# Refining a nanobody against ApaG

The target was the Co2+/Mg2+ efflux protein ApaG from Saccharibacter, possibly a single domain of it.

Target sequence: MKAPPCYTATTHDVVVSVRTFWLEEHSTPEESQYAWLYHVVIDNGSSENLQLLSRSWTTLDANGQREDTQGLGVVGEQPFIAAKGQYQYTSGAELKTPTGFMKGLFHMIAPDSRQHFDITIPTVSLDSPHHGGLIH

Starting nanobody (numbered sequentially, like the target): QVQLVETGGGLVQPGGSLRLSCTASGFSFRLKEVTWYRQAPGKQRELVAVISGFGDRTNYTDSVRGRFTISRDNTKNMVYLQMNSLKPEDTAVYYCNVDGTSSWGQGTQVTVSS

This is the structural model for those sequences.
């Protein structure tokens, strides 16, 4: 069994790692529905406590259709991530094409200094076994 | 453009129940985080309940926890809010929102009055 793809980006000693998993059971290629699970790990390597306030995501499908979203926190929470601490969550993505990309930002605050930070979410490739068609 | 449609509101007595529905026209929001908000006259919109894209995680504001249940049916592209033990302070226009988009539907009015 091969390891799922993992993408990383570092901003201000914060490392964001994203792993993707193709979801065959949630996908219906004949209806242009392609789904992935993605798992996010945020490692706060800085000396400051941080709070995740919101997130912004951009997806781009294989037809060039772009979708931008912005959400408060994660499932109604704005978690605190202690200095040298970690936070993880899992979510899903859907495209109308068998391949595409997603990227984004976490908008954070350091409560003690009251400074705001944008933390880069790495560009993630969303790939499926259906990208090459059925006939070879 | 996303067109969100909220339905199921109405006038009920205290202690009553309503089930709200959220759907989208011409757009799939399955596997996306969905949040119910409410806005009473003269107040800011406040979060009521949120459900993750797979439906495995939910959260609620404290004033509705134990009385309201958010759920979804991704095969129907629907999200629901079951509201039980309704109180006058639950009176508001209820809105659903998908993954933090800035677009809002017209909402559905819930009025709890004896």
């Amino acid at each position: 069994m091969k390891a799922p793809p993992c993408y990383t980006a570092t901003t201000h000693d914060v490392v964001v790692s994203v792993r993707t998993f193709w979801l065959e059971e949630h996908s219906t290629p004949e209806e242009s529905q392609y789904a992935w699970l993605y798992h996010v790990v945020i490692d706060n390597g800085s000396s400051e406590n941080l709070q995740l306030l919101s997130r912004s995501w951009t997806t781009l499908d294989a037809n060039g259709q772009r979708e931008d979203t912005q959400g408060l926190g994660v499932v109604g929470e704005q978690p605190f991530i202690a200095a040298k601490g970690q936070y993880q969550y899992t979510s899903g993505a859907e495209l109308k094409t068998p391949t595409g990309f997603m990227k984004g930002l976490f908008h954070m605050i350091a409560p003690d200094s009251r400074q705001h930070f944008d933390i880069t979410i790495p560009t993630v490739s969303l790939d499926s076994p259906h990208h090459g068609g059925l006939i070879h | 453009q996303v067109q969100l449609v909220e339905t199921g509101g109405g006038l009920v007595q205290p202690g009553g129940s309503l089930r709200l529905s959220c759907t989208a026209s011409g757009f799939s929001f399955r596997l996306k985080e969905v949040t119910w908000y409410r806005q009473a006259p003269g107040k800011q919109r406040e979060l009521v309940a949120v459900i993750s894209g797979f439906g495995d995680r939910t959260n609620y504001t404290d004033s509705v926890r134990g009385r309201f249940t958010i759920s979804r049916d991704n095969t129907k592209n629907m999200v629901y809010l079951q509201m039980n033990s309704l109180k006058p302070e639950d009176t508001a226009v209820y809105y659903c929102n998908v993954d933090g988009t800035s677009s809002w539907g017209q909402g559905t009015q819930v009025t709890v009055s004896s």

All structures and outcomes here were computed, and none has been confirmed by experiment.

## Step 1: R30->Q and R57->I

Compared with the starting design, the first reference, R30->Q with R57->I was predicted to reduce affinity. R30 in CDR1 had formed a salt bridge with the target's E94 and a hydrogen bond to its H26 backbone. R57 in CDR2 had paired with the target's E77 and rested against V75. The variant could not be placed reliably, perhaps because two positive charges facing glutamates had been removed together. Neither change was kept.

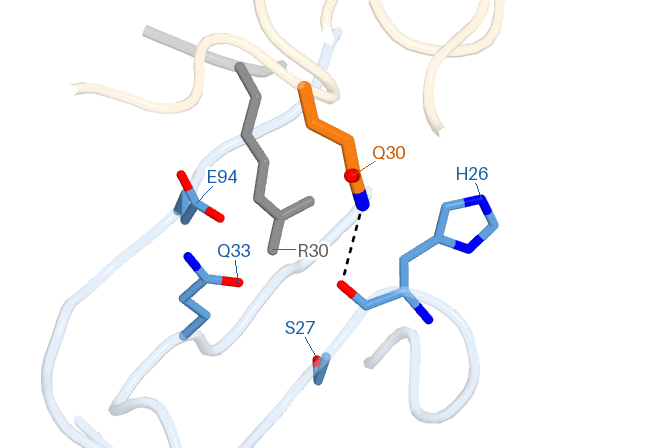
R30->Q near the target's H26, S27, Q33 and E94, with the old side chain gray, the new one orange and target residues blue. These views use one predicted model apiece and draw its polar contacts as dashes; only those that persist from model to model count as bonds in the text.

## Step 2: V50->W

Under V50->W, predicted affinity went up sharply. This CDR2 valine had touched only the target's V75, whereas tryptophan covered both V75 and G76. Glycine leaves the loop backbone exposed, which probably suited a broad, flat ring.

The binder also shifted. Its framework residues Y37 and L47 settled against the target's L72, and E33 traded a salt bridge with the target's R55 for a hydrogen bond to S91. The bonds from binder S28 to target E94 and binder K32 to target E67 were lost. This design became the reference.

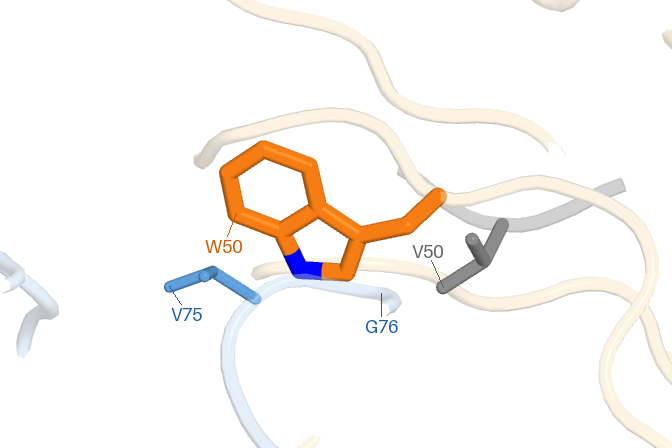
V50->W beside the target's V75 and G76.

## Step 3: K32->V, F54->Y and S102->N

For K32->V, F54->Y and S102->N together, the model expected binding to fall. K32 in CDR1 had by now paired with the target's E94, and valine found no lasting contact. In CDR2, Y54 kept phenylalanine's packing against the target's H26 and added a hydrogen bond to it. In CDR3, S102 had only grazed the target's D68 and T69, while asparagine bonded to the D68 backbone and leaned on T69. The lost salt bridge may have outweighed these additions, and the reference stood.

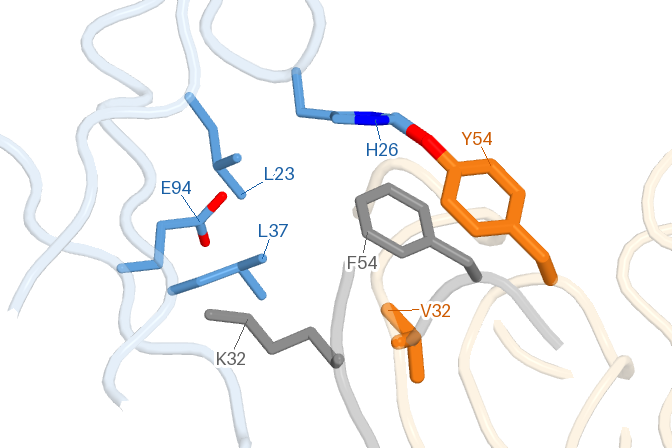
F54->Y and K32->V with the target's L23, H26, L37 and E94.

## Step 4: W50->M and D99->V

Applying W50->M and D99->V yielded a much looser predicted binder, with no dependable position on the target. Methionine lacked the ring that had covered the target's V75 and G76. Valine at CDR3 position 99 could not reproduce aspartate's salt bridge with the target's R55. Either loss might have been responsible, and both changes were dropped.

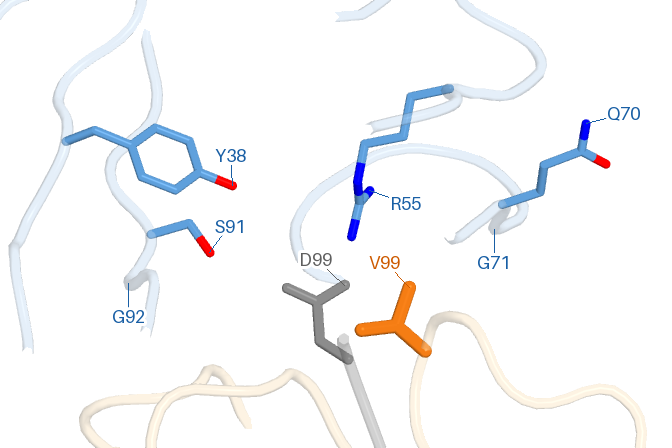
D99->V among the target's Y38, R55, Q70, G71, S91 and G92.

## Step 5: S52->G and T101->V

Following S52->G and T101->V, computed binding improved relative to the reference. CDR2 position 52 had no persistent target contact before or after. In CDR3, T101 had brushed the target's T69, and the similarly shaped but nonpolar valine brushed E67 and T69. Such faint contacts did not explain the gain. Both changes were carried into the new reference.

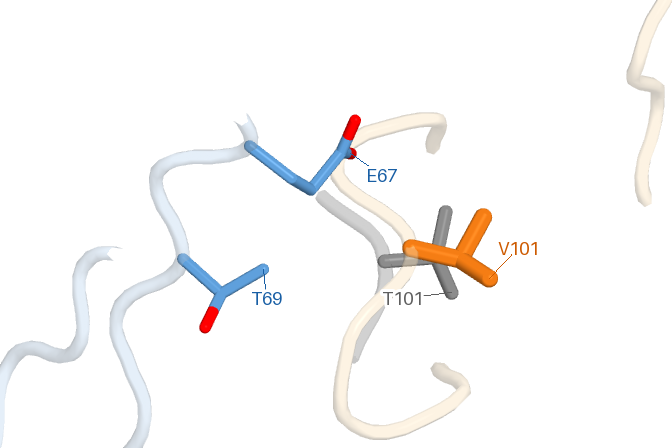
T101->V near the target's E67 and T69.

## Step 6: L31->I, W50->L and G100->P

With L31->I, W50->L and G100->P in place, predicted binding was far weaker than for the reference, and no reliable arrangement of the complex emerged. L31 in CDR1 had rested on the target's H26, W50 had covered V75 and G76, and G100 in CDR3 had lain lightly against E67 and T69. Leucine offered less surface than tryptophan, and proline could have constrained CDR3, but the effects could not be separated. The reference was retained.

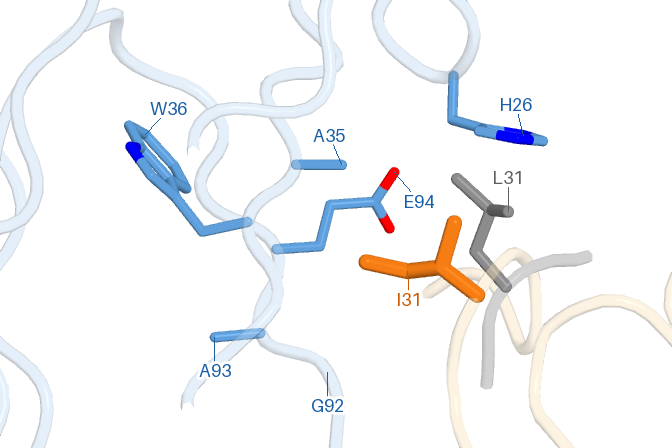
L31->I with the target's H26, A35, W36, G92, A93 and E94.

## Step 7: S102->H

Compared with the reference, S102->H was predicted to reduce affinity. In this reference, the CDR3 serine hydrogen-bonded to the target's E67 through both backbone and side chain. Histidine merely skimmed the target's D68, and the binder's Y37 lost a hydrogen bond to the target's L72 backbone. The ring may have fitted poorly at this edge and nudged the wider interface. Serine stayed.

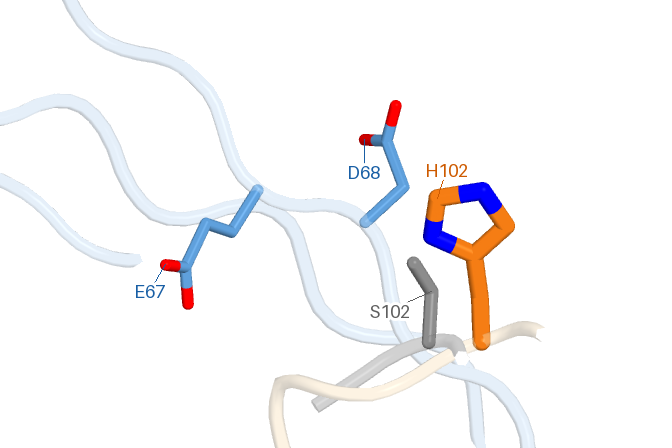
S102->H beside the target's E67 and D68.

## Step 8: F27->K, V34->I and G55->D

Under F27->K, V34->I and G55->D, modelled affinity went up. F27 in CDR1 had made no sustained target contact, whereas lysine formed a salt bridge with the target's E67. Position 34 in CDR1 and position 55 in CDR2 had no regular contact in either form. The backbone of binder G100 also gained a hydrogen bond to the target's T69. A positive charge beside an acidic strand was a plausible explanation, although K27 was never tested alone. All three changes entered the reference.

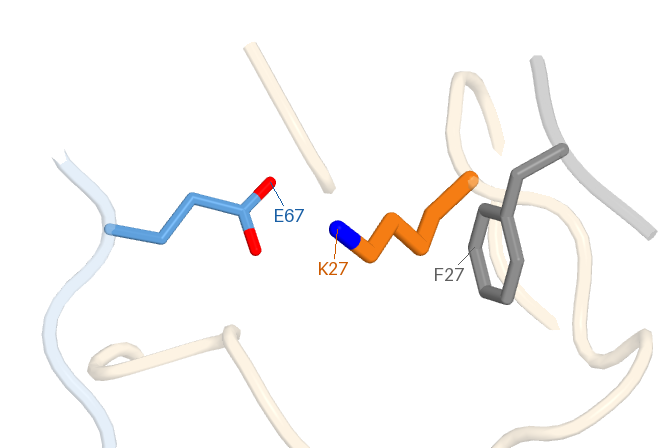
F27->K next to the target's E67.

## Step 9: L31->S

For L31->S, the model expected binding to hold. Leucine had packed against the target's H26, while the small, polar serine made only glancing contact with E94. The binder's Y37 again lost its bond to the target's L72 backbone. Since these losses had little apparent cost, neither contact seemed essential here. The reference kept its leucine.

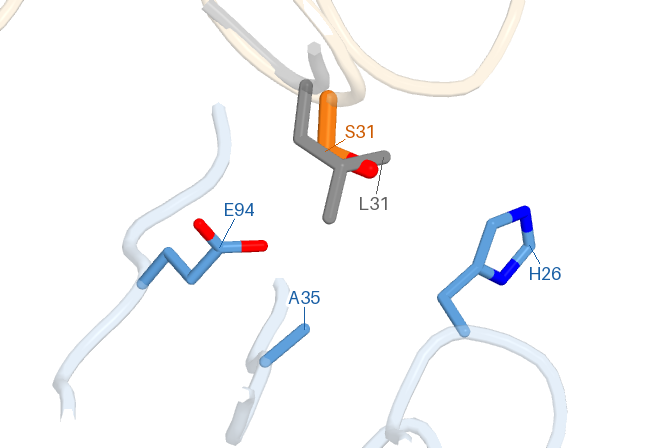
L31->S with the target's H26, A35 and E94.

## Step 10: W50->V

Applied to this binder, W50->V yielded a far looser predicted complex. Restoring the original valine removed the ring from the target's V75 and G76, and the binder could no longer be positioned with confidence. This single change showed that the design depended on W50 despite the gains made since step 2. It also suggested that losing the ring had contributed in steps 4 and 6. Tryptophan remained.

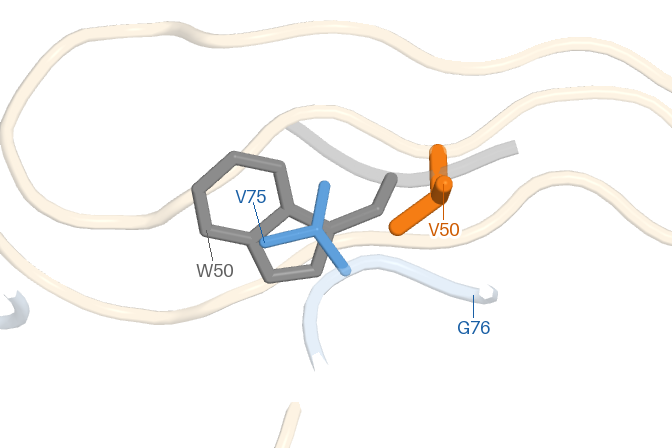
W50->V beside the target's V75 and G76.

## Step 11: R30->Q, L31->I and V101->I

After R30->Q, L31->I and V101->I, computed binding deteriorated. R30 had formed a salt bridge with the target's E94 and a hydrogen bond to Q33, and glutamine maintained neither. Position 31 moved from the target's H26 to E94, while position 101 exchanged a faint touch on D68 for one on T69. The bonds from binder K27 to target E67 and binder G100 to target T69 also disappeared. As in step 1, losing the R30 charge was a plausible but unisolated cause. The reference was unchanged.

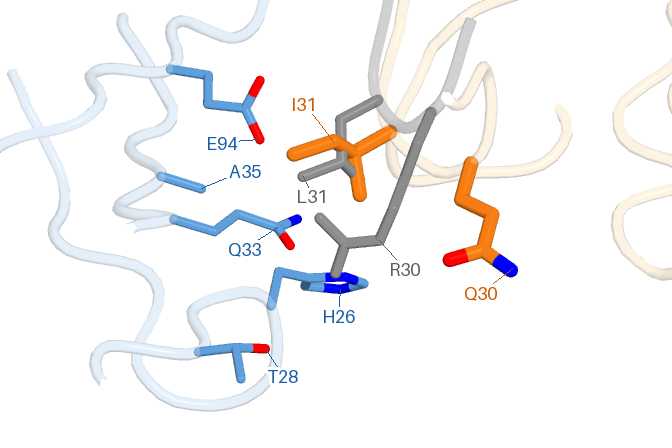
L31->I and R30->Q with the target's H26, T28, Q33, A35 and E94.

## Step 12: R57->H and N59->S

With R57->H and N59->S in CDR2, predicted binding was much weaker than for the reference. R57 had reached the target's T90 backbone with a hydrogen bond, while histidine held no contact. N59 had bonded to the target's V75 backbone and packed against G76, whereas serine bonded to the G76 backbone instead. The binder's L47 also lost contact with the target's E77. The shorter side chains may have lacked the necessary reach, and neither was adopted.

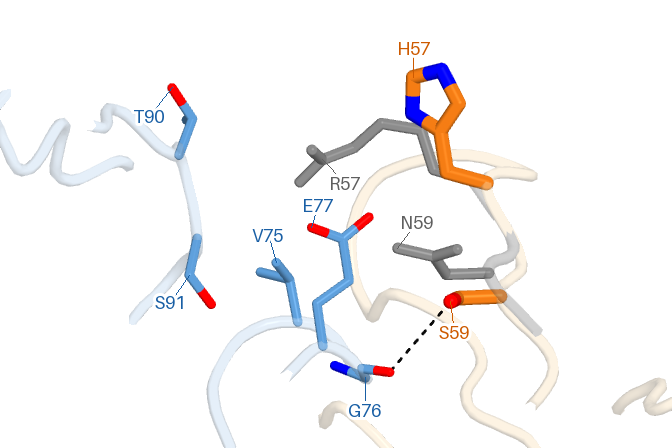
N59->S and R57->H with the target's V75, G76, E77, T90 and S91.

## Step 13: K32->A, E33->R and F54->V

Compared with the reference, K32->A, E33->R and F54->V together were predicted to reduce affinity greatly, leaving no trustworthy model of the complex. K32 had paired with the target's E94, E33 had hydrogen-bonded to S91, and F54 had nestled among L23, H26, A35, L37 and G92. Alanine removed one charge, arginine reversed another, and valine was probably too small for that largely nonpolar patch. No single culprit could be identified, and all three were discarded.

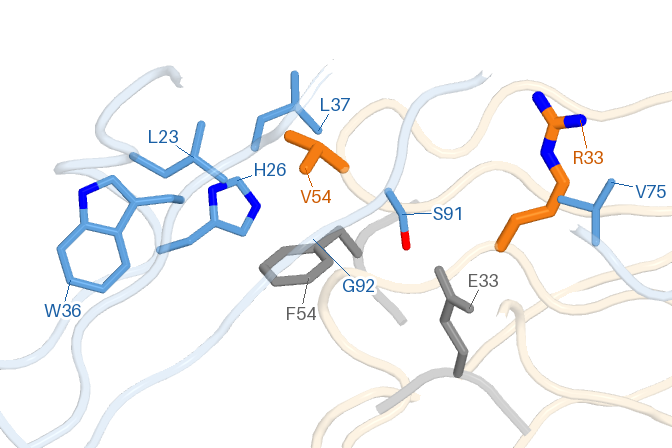
F54->V and E33->R with the target's L23, H26, W36, L37, V75, S91 and G92.

## Step 14: S102->K

Under S102->K, predicted affinity held steady. The CDR3 serine no longer had a stable target contact in this reference, whereas lysine lay against the target's D68 and formed a salt bridge with it. The cost of shedding water and fixing a flexible side chain may have offset that attraction. The change was not carried forward.

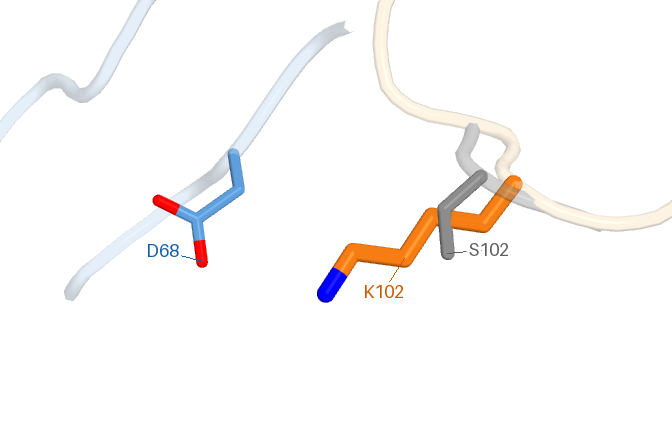
S102->K beside the target's D68.

## Step 15: F54->S and G100->T

For F54->S with G100->T, the model expected binding to fall steeply. Serine gave up phenylalanine's broad packing and only grazed the target's H26 and L37. T100 lacked glycine's backbone bond to the target's T69, just brushing it and E67. The binder's K27, R30 and Y37 also lost their bonds to the target's E67, E94 and L72, respectively. Emptying the nonpolar patch or crowding CDR3 may have loosened the whole interface. The reference stood.

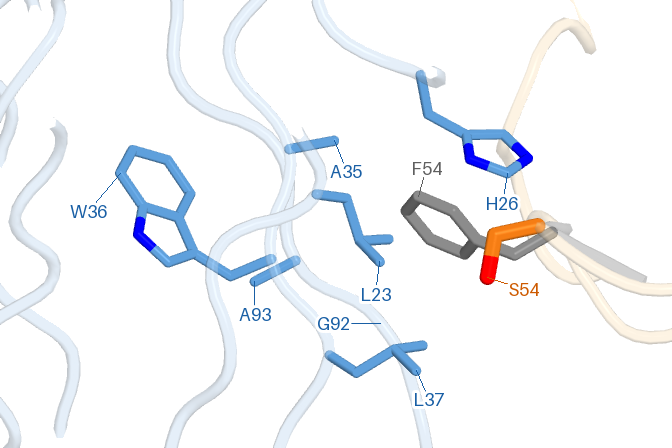
F54->S with the target's L23, H26, A35, W36, L37, G92 and A93.

## The resulting design

The best design came from step 8 and carried F27->K, V34->I, V50->W, S52->G, G55->D and T101->V. Its interface was modelled with confidence, and its predicted binding far exceeded that of the start.

Final sequence: QVQLVETGGGLVQPGGSLRLSCTASGKSFRLKEITWYRQAPGKQRELVAWIGGFDDRTNYTDSVRGRFTISRDNTKNMVYLQMNSLKPEDTAVYYCNVDGVSSWGQGTQVTVSS

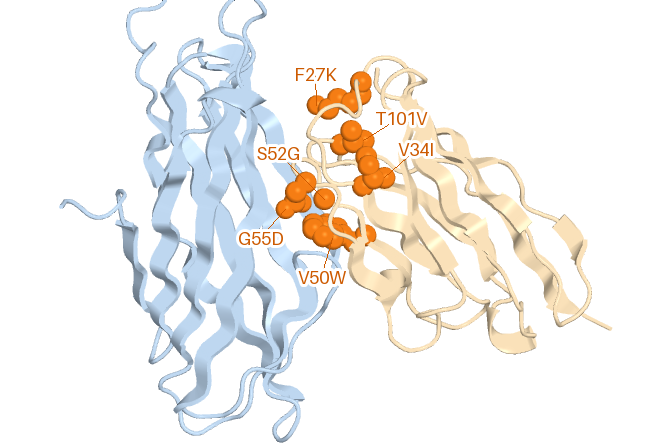
The whole final complex, with the target pale blue, the binder pale orange and side chains that differ from the start as orange spheres.

## What the predictions favored

The clearest preference was for tryptophan at binder position 50, over the target's V75 and G76, with framework Y37 and L47 packed on nearby target L72. Evidence from combined changes also favored phenylalanine at position 54, against the target's L23, H26, A35, L37 and G92.

Around these rings, the favored design matched charges: binder K27 with target E67, binder R30 and K32 with target E94, and binder D99 with target R55. The binder's E33, R57, N59 and G100 supplied hydrogen bonds to the target's S91, T90, V75 and T69, respectively, although their individual value was not established.

The predictions argued against smaller side chains at 50 and histidine at 102. Less directly, they discouraged shrinking F54, shortening R57 and N59, replacing G100 or removing the paired charges. Position 31 tolerated serine, and an extra salt bridge from position 102 brought no predicted gain.